An arginine jutting from a helix otherwise rich in glutamates was the most distinctive residue of this site on a DUF6894 domain-containing protein from Methylobacterium. Beside the helix lay strands and loops bearing both hydrophobic and acidic side chains. The binder was an antibody Fv, numbered here sequentially along each chain.

Target sequence: MAERYYFRLSSDGETIEDEVGVLAASIAQAEAEALVLIEEFRRAGDLPDAGEGWRMEIHDGAGTVLRTLQLS

Starting antibody: VH: DVQLVESGGGLVQPGGSRKLSCAASGFTISTRLMHWVRQAPEKGLEWVAYILKGFSRAYYADTVKGRFTISRDNPKNTLFLQMTSLRSEDTAMYYCARAEFDYDYYPNGIVVWGAGTTVTVSS VL: DIQLTQSPASLAVSLGQRVTISCRASESLLYGGTQYLQWYQQKPGQPPKLLIYAASNLASGVPARFSGSGSGTDFSLNIHPVEEDDIAMYFCQQDDKTPLTFGGGTKLEIK

Predicted starting complex, target first:
């Protein structure tokens, strides 16, 4: 059963997030989508210091953080 | 059947504006990385822009930054390219395109292409 | 921006011959063990068709006579044996960094 997951990329004082999210069958699939997004931010030059000090949070529609990925 | 159909091309004067549309069928555009790619007459391919899935964030070629905006309307399953301050160098066939996503995620090869719509910028 | 230089710009060969098309990048396309280089075929009046992704992987439905190789900054598309259906333009494309860029193209003709 697919659920909508949302992503927040953050560091000290900076946050990049969007209300679009993705439909995924599981938190594991949502995590795979997050890894793709991290790569997209890298290629766009949006991750300074090779992502050091940044993290990607995956949350549900209620805002509960389900998973946190450290980028460095 | 996955299909992309571009429209909105035509003749426009330098400095003018034009909004291209790309109607998608057979998939939901918000689930895929979507591109615009153009090709001037008798010339090569030039990437124009793409828009991320899961975000409304977009990225542009240097040649169009500040003048073009990629966007999508999820209820209508339609991708757009808003073009302003058009120049003769923008004359091209404009393709709407979808990257093939798989869980390897890289690289995002572009597999699905529309037939294109032509924009001609001429006085 | 990453510049891609293709050579030759055009060539004509006989059926059954081997063709090698070169693509050189202005900086390495290697990141995390992956080469961010694709090859496309474009026949007259048609949109491009993906042939090779990640430098060396054959896209679904593409004949095995197409192959890709190379790493870092130097890449090649190989076609052997060349068939009449291969008359087309060929483009390399990088997606390691935005702006995404294409090579200038190579026109293949059959004598």
């Amino acid at each position: 059963m697919a659920e909508r997951y949302y992503f927040r990329l953050s560091s000290d004082g900076e946050t990049i997030e969007d209300e679009v999210g993705v439909l995924a069958a599981s938190i594991a699939q949502a995590e795979a989508e997050a890894l793709v997004l991290i790569e997209e931010f890298r290629r766009a030059g949006d991750l300074p210091d090779a992502g050091e000090g940044w993290r990607m949070e995956i949350h549900d529609g209620a805002g509960t953080v389900l998973r946190t990925l450290q980028l460095s | 059947d996955v299909q992309l159909v571009e429209s909105g091309g035509g003749l426009v004067q330098p400095g003018g504006s034009r909004k291209l549309s790309c109607a998608a069928s057979g998939f939901t555009i918000s689930t895929r990385l979507m591109h615009w790619v153009r090709q001037a007459p008798e010339k090569g391919l030039e990437w124009v822009a793409y828009i991320l899935k899961g975000f409304s964030r977009a990225y542009y070629a240097d040649t169009v930054k500040g003048r073009f905006t990629i966007s999508r309307d999820n209820p209508k399953n339609t991708l757009f390219l808003q073009m302003t301050s058009l120049r003769s160098e923008d004359t091209a066939m404009y393709y709407c395109a979808r990257a093939e996503f798989d869980y390897d995620y890289y690289p995002n090869g572009i597999v699905v292409w529309g037939a294109g719509t032509t924009v001609t910028v001429s006085s | 921006d990453i510049q891609l230089t293709q050579s030759p710009a055009s060539l004509a060969v006989s059926l059954g011959q081997r063709v090698t098309i070169s693509c050189r990048a202005s900086e390495s396309l290697l990141y995390g063990g992956t080469q961010y280089l694709q090859w496309y075929q474009q026949k007259p009046g048609q949109p491009p068709k993906l042939l090779i992704y990640a430098a060396s992987n054959l896209a679904s439905g593409v004949p095995a006579r197409f192959s890709g190789s190379g790493s870092g900054t130097d890449f090649s598309l190989n076609i052997h044996p060349v068939e009449e259906d291969d008359i087309a333009m060929y483009f390399c494309q990088q997606d390691d960094k935005t702006p995404l860029t294409f090579g200038g193209g190579t026109k293949l003709e059959i004598k």

All the structures and outcomes below came from computation, and none was checked at the bench.

The first mutant carried heavy-chain Tyr105Met, at a CDR-H3 position that had no lasting contact with the target. The prediction marked it as a probably neutral change. Methionine found no steady partner either, so the swap apparently had little to gain or lose.

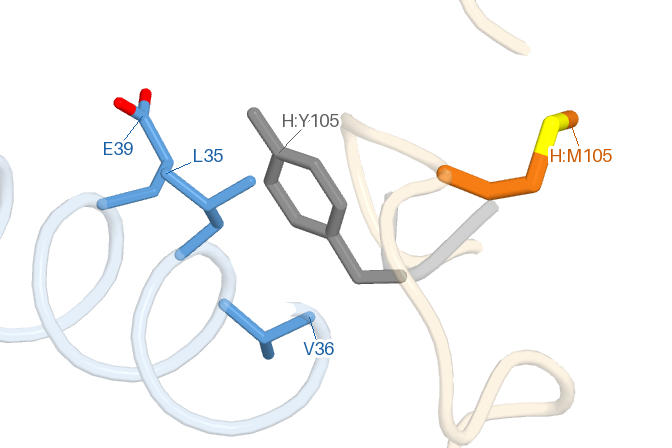
Heavy-chain Tyr105Met near the target's Leu35, Val36 and Glu39, with the old side chain in gray, the new one in orange and target residues in blue. Dashes in these pictures mark polar contacts in a single prediction; only those that persist from model to model count as bonds in the text.

Light-chain Asp96Glu lengthened an acid in CDR-L3 that held the target's Arg42 through a salt bridge and a backbone hydrogen bond. Once it was introduced, the modelled antibody bound neither more tightly nor more weakly. Glutamate kept the salt bridge but lost the hydrogen bond, and the extra reach seemed to buy nothing.

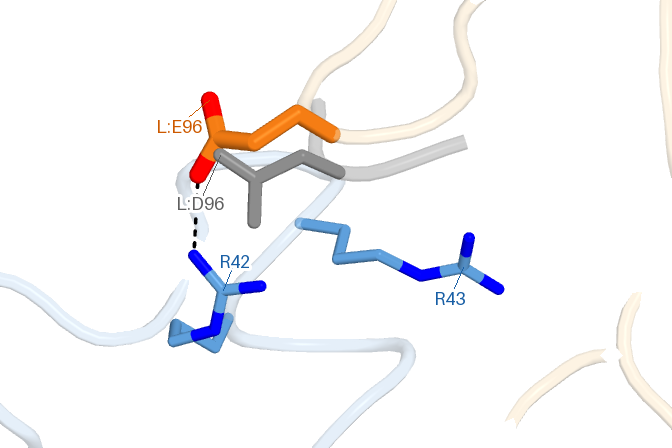
Light-chain Asp96Glu beside the target's Arg42 and Arg43.

Light-chain Asp95Pro and Thr98Ile came together in the same loop. Asp95 had lain against the target's Arg43, making a salt bridge and a backbone hydrogen bond, while Thr98 bonded to that arginine backbone to backbone and touched Ala44. According to the prediction, this mutant bound worse than the best design so far. It could not be placed reliably on the target. Proline removes the charge and constrains the backbone, which may have loosened the hold on Arg43, but either substitution could have been responsible.

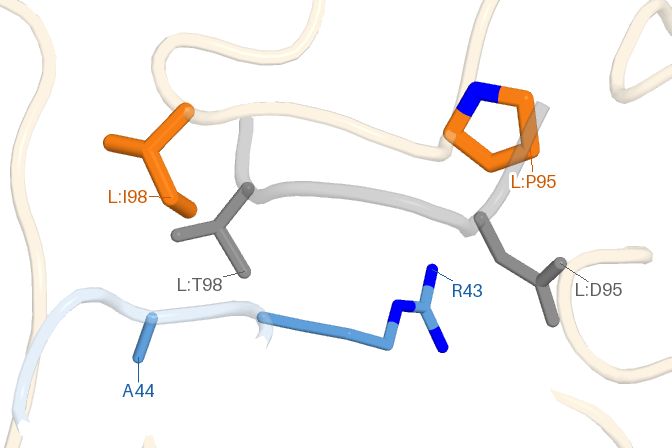
Light-chain Asp95Pro and Thr98Ile with the target's Arg43 and Ala44.

Light-chain Thr98Arg changed only the threonine that met the target's Arg43 and Ala44. With this substitution, the computed affinity fell. Again there was no trustworthy pose to inspect. Arginine and isoleucine are both larger than threonine and lack its hydroxyl, so a spot where the backbones approach so closely may favor a small polar residue.

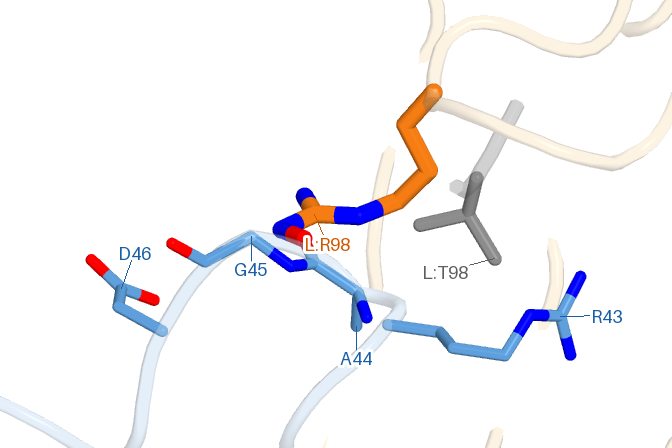
Light-chain Thr98Arg near the target's Arg43, Ala44 and Asp46.

Heavy-chain Phe55Ser and Ser56His altered CDR-H2. Phe55 had nestled among the target's Phe7, Ile16, Glu17, Asp18, Leu37 and Phe41, and Ser56 had hydrogen-bonded to Asp18. With both in place, the target was predicted to be engaged less well. The binding geometry became uncertain. Serine could hardly fill the hydrophobic space left by a phenyl ring, a plausible cause, although the histidine may also have contributed.

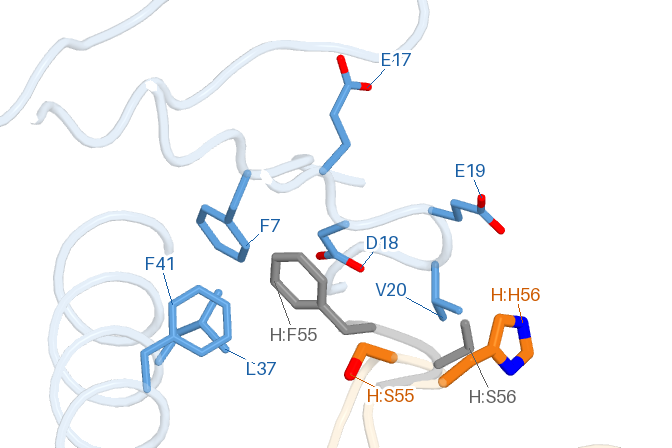
Heavy-chain Phe55Ser and Ser56His among the target's Phe7, Asp18, Leu37 and Phe41.

Heavy-chain Tyr59Trp replaced a CDR-H2 ring that rested on the target's Ala44 and Asp46 and hydrogen-bonded to the latter. The verdict was a probably weaker binder. No dependable pose emerged, but tryptophan is bulkier and has no hydroxyl, so it may have fitted poorly or missed the bond to Asp46.

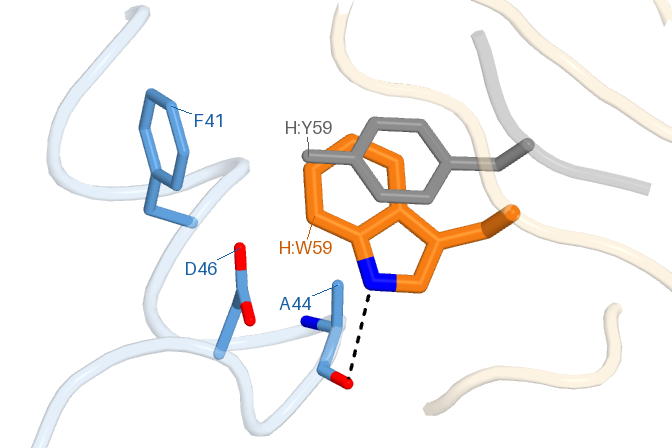
Heavy-chain Tyr59Trp with the target's Phe41, Ala44 and Asp46.

Heavy-chain Phe101His put a smaller, more polar ring where CDR-H3 leaned on the target's Val36. After this swap, the antibody was expected to bind about as tightly as before. Histidine still met Val36, suggesting that either ring could cover this small hydrophobic patch.

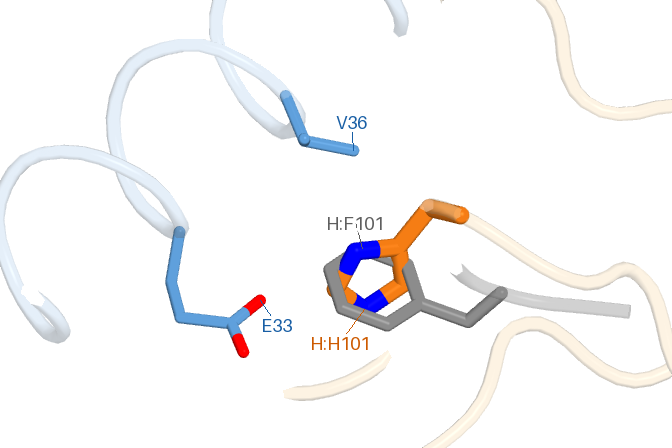
Heavy-chain Phe101His beside the target's Glu33 and Val36.

The next mutant combined heavy-chain Ala99Glu and Phe101Tyr. Ala99 had made no steady contact, and Phe101 had touched the target's Val36. In the prediction, the pair bound better than the best design so far, and both were carried forward. Glu99 formed a salt bridge with the target's Arg43, while Tyr101 stayed on Val36 and added packing and a hydrogen bond with Glu33. Elsewhere, heavy-chain Tyr105 reached Leu35, heavy-chain Arg57 left Ile16, and light-chain Asp95 kept only its salt bridge to Arg43. Both new side chains found complementary polar partners, but neither was tried alone, so the credit could not be divided.

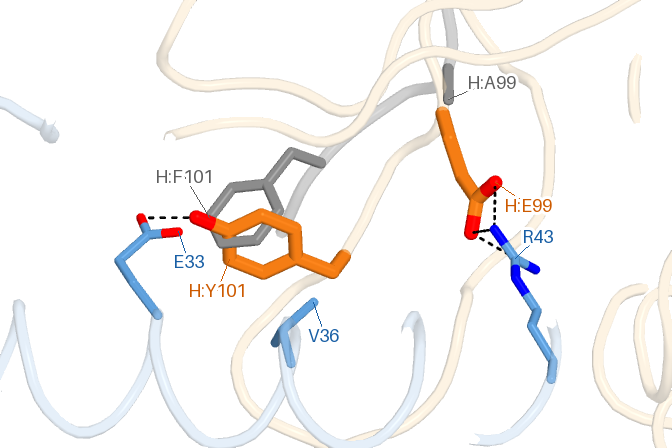
Heavy-chain Ala99Glu and Phe101Tyr with the target's Glu33, Val36 and Arg43.

Light-chain Tyr31Ile removed a CDR-L1 ring that lay against the target's Arg42. Predicted affinity stayed put. Isoleucine only grazed the arginine, which implied that the ring's contact had been worth little.

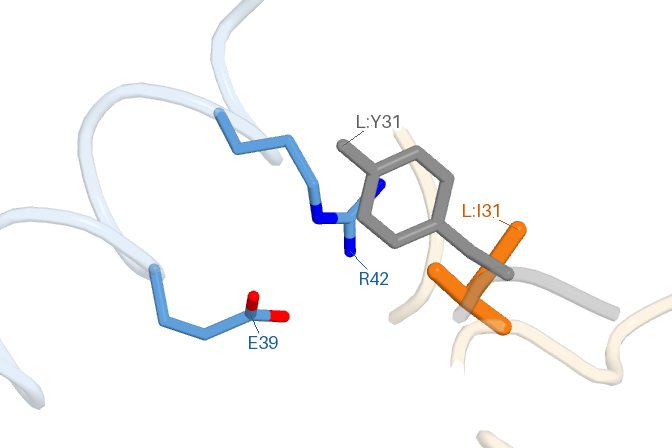
Light-chain Tyr31Ile near the target's Glu39 and Arg42.

Heavy-chain Lys53Arg exchanged one positive side chain for another in CDR-H2, where lysine had paired with the target's Glu33 and touched Leu37. With arginine in place, the modelled antibody engaged the target better, and this became the best design so far. Arg53 preserved both contacts and added a salt bridge to Glu40. Its broad guanidinium group can donate hydrogen bonds in several directions, which probably let it span acids that lysine could not hold at once.

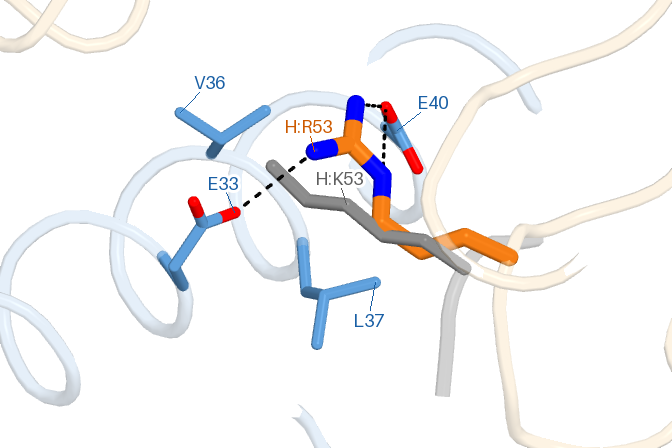
Heavy-chain Lys53Arg with the target's Glu33, Leu37 and Glu40.

Light-chain Asp96Gln took the charge from the residue that made a salt bridge and a backbone hydrogen bond to the target's Arg42. This was predicted to be a neutral change. The hydrogen bond survived, while the salt bridge went, as did contacts between heavy-chain Tyr103 and the target's Gln29. Ion pairs exposed to water often contribute little, and this may have been one of them.

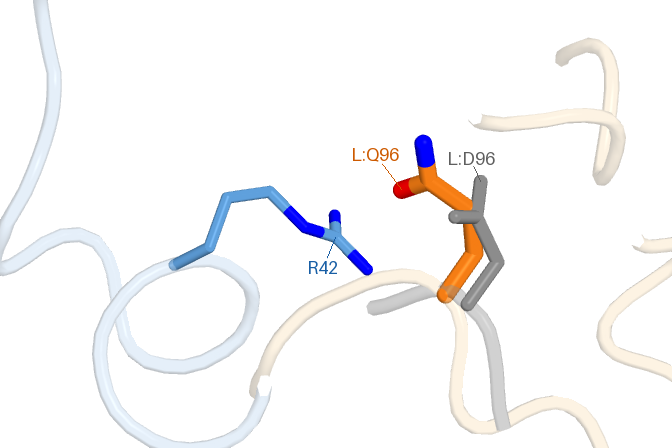
Light-chain Asp96Gln beside the target's Arg42.

Heavy-chain Gly54Leu added a side chain to a CDR-H2 position that, in the best design so far, merely brushed the target's Asp18. Once leucine was introduced, the antibody became a tighter binder in the model, and the substitution was kept. Leu54 settled against the target's Phe7, Asp18, Val20, Gly21 and Leu37. Heavy-chain Phe55 also gained a backbone hydrogen bond to Asp18 and heavy-chain Arg57 packed against Phe41, though heavy-chain Tyr103 let go of Gln29. The likely benefit was the burial of hydrophobic surface that glycine had left uncovered.

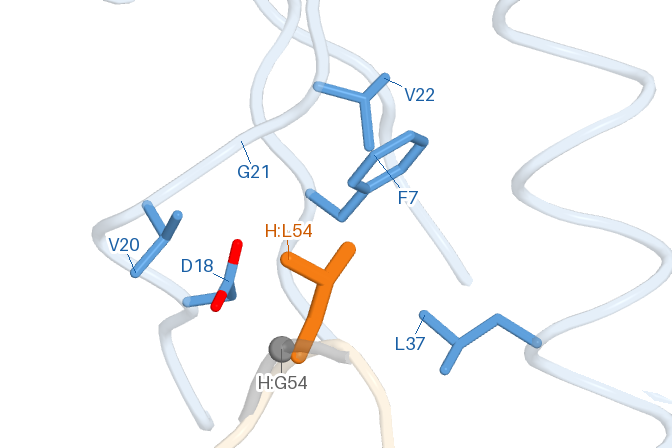
Heavy-chain Gly54Leu among the target's Phe7, Asp18, Val20, Gly21 and Leu37.

Light-chain Tyr31Arg returned to the ring lying on the target's Arg42. According to the prediction, this mutant bound much like the best design so far. The new arginine packed against Arg42 despite their like charges, and heavy-chain Tyr50 picked up contacts with Arg43. Since isoleucine had also been tolerated, this position appeared to be undemanding.

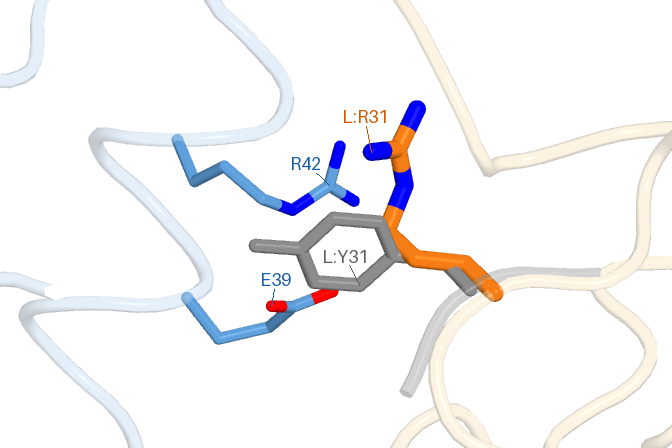
Light-chain Tyr31Arg near the target's Glu39 and Arg42.

Light-chain Lys97Leu replaced a CDR-L3 lysine that scarcely reached the target's Arg43. The expected affinity held steady. Leucine only skimmed Arg42 and Arg43, so the position was probably too peripheral for its charge to matter.

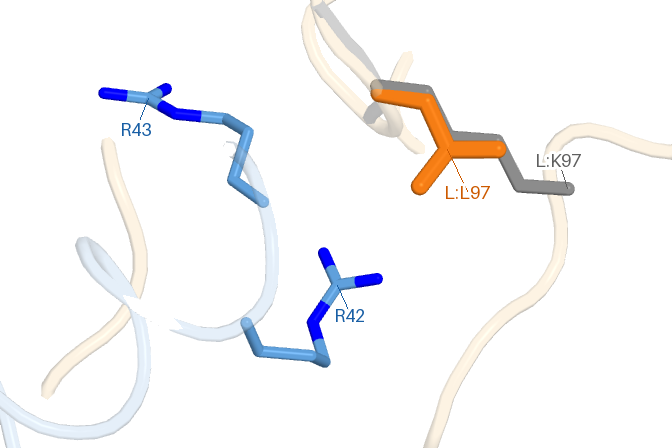
Light-chain Lys97Leu with the target's Arg42 and Arg43.

Light-chain Asp96Leu was then paired with Lys97Leu, removing both the acid bonded to the target's Arg42 and the lysine at the fringe of Arg43. With both leucines in place, the target was predicted to be engaged about as well as before. Leu96 retained the backbone hydrogen bond, Leu97 remained marginal, and heavy-chain Tyr50 and light-chain Thr98 gained contacts with Arg43. As with glutamine at position 96, the salt bridge seemed dispensable.

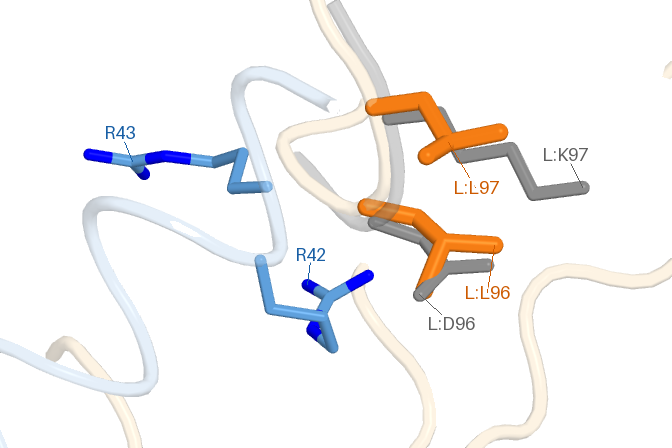
Light-chain Asp96Leu and Lys97Leu beside the target's Arg42 and Arg43.

Heavy-chain Tyr106Arg swapped out a CDR-H3 ring that covered the target's Val36 and Glu39. The model rated it as probably neutral. Arginine gave up that packing for a salt bridge to Glu39, and light-chain Asp95 regained its backbone hydrogen bond to Arg43. The gains and losses may simply have cancelled.

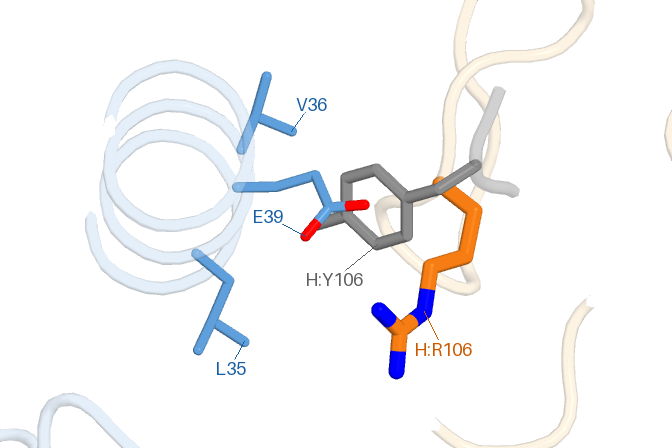
Heavy-chain Tyr106Arg with the target's Leu35, Val36 and Glu39.

Heavy-chain Gly109Ala added a methyl group to a CDR-H3 residue with no steady target contact. Once it was made, predicted binding was essentially unchanged. Alanine also stayed clear of the target, and although heavy-chain Tyr50 gained contacts with Arg43, these brought no evident benefit.

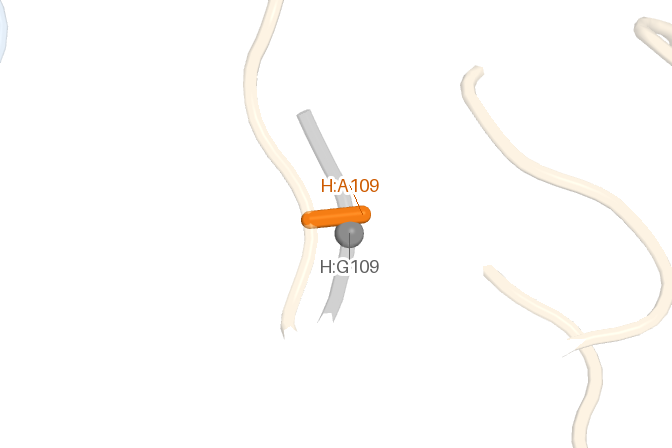
Heavy-chain Gly109Ala, with no target residue close enough to be drawn.

The best design overall carried heavy-chain Lys53Arg, Gly54Leu, Ala99Glu and Phe101Tyr, with the light chain unchanged. It was predicted to bind far better than the starting antibody, although confidence in its modelled interface was only moderate.

Final antibody: VH: DVQLVESGGGLVQPGGSRKLSCAASGFTISTRLMHWVRQAPEKGLEWVAYILRLFSRAYYADTVKGRFTISRDNPKNTLFLQMTSLRSEDTAMYYCAREEYDYDYYPNGIVVWGAGTTVTVSS VL: DIQLTQSPASLAVSLGQRVTISCRASESLLYGGTQYLQWYQQKPGQPPKLLIYAASNLASGVPARFSGSGSGTDFSLNIHPVEEDDIAMYFCQQDDKTPLTFGGGTKLEIK

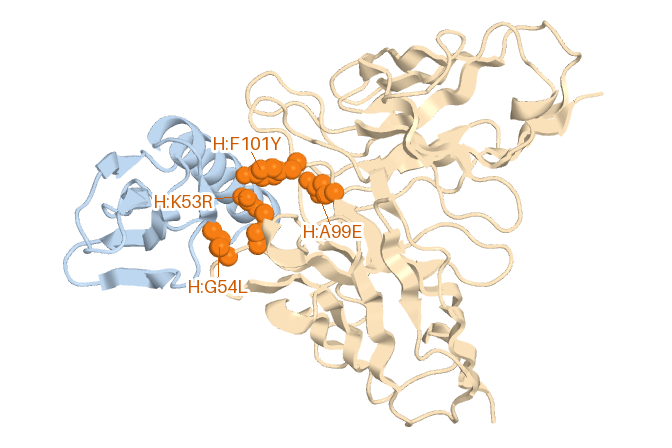
The whole final complex, with the target in pale blue, the antibody in pale orange and the side chains that differ from the start as orange spheres.

Taken together, the predictions favored hydrophobic side chains at heavy-chain positions 54 and 55, with leucine and phenylalanine covering the surface around the target's Phe7, Val20, Leu37 and Phe41. Along the helix they favored well-placed polar partners: heavy-chain Arg53 spanning Glu33 and Glu40 and, as a pair, heavy-chain Tyr101 over Glu33 and Val36 and Glu99 facing Arg43. They also favored keeping heavy-chain Tyr59 against Asp46, and light-chain Asp95 and Thr98 beside Arg43.

The changes to avoid, by the same predictions, were tryptophan at heavy-chain 59, arginine at light-chain 98, and the paired replacements tried at heavy-chain 55 and 56 and at light-chain 95 and 98. Light-chain positions 31, 96 and 97, around the target's Arg42, accepted different chemistry without gain, as did heavy-chain 105, 106 and 109. A new salt bridge was not always enough, and the favored designs added contacts while keeping the hydrophobic packing already in place.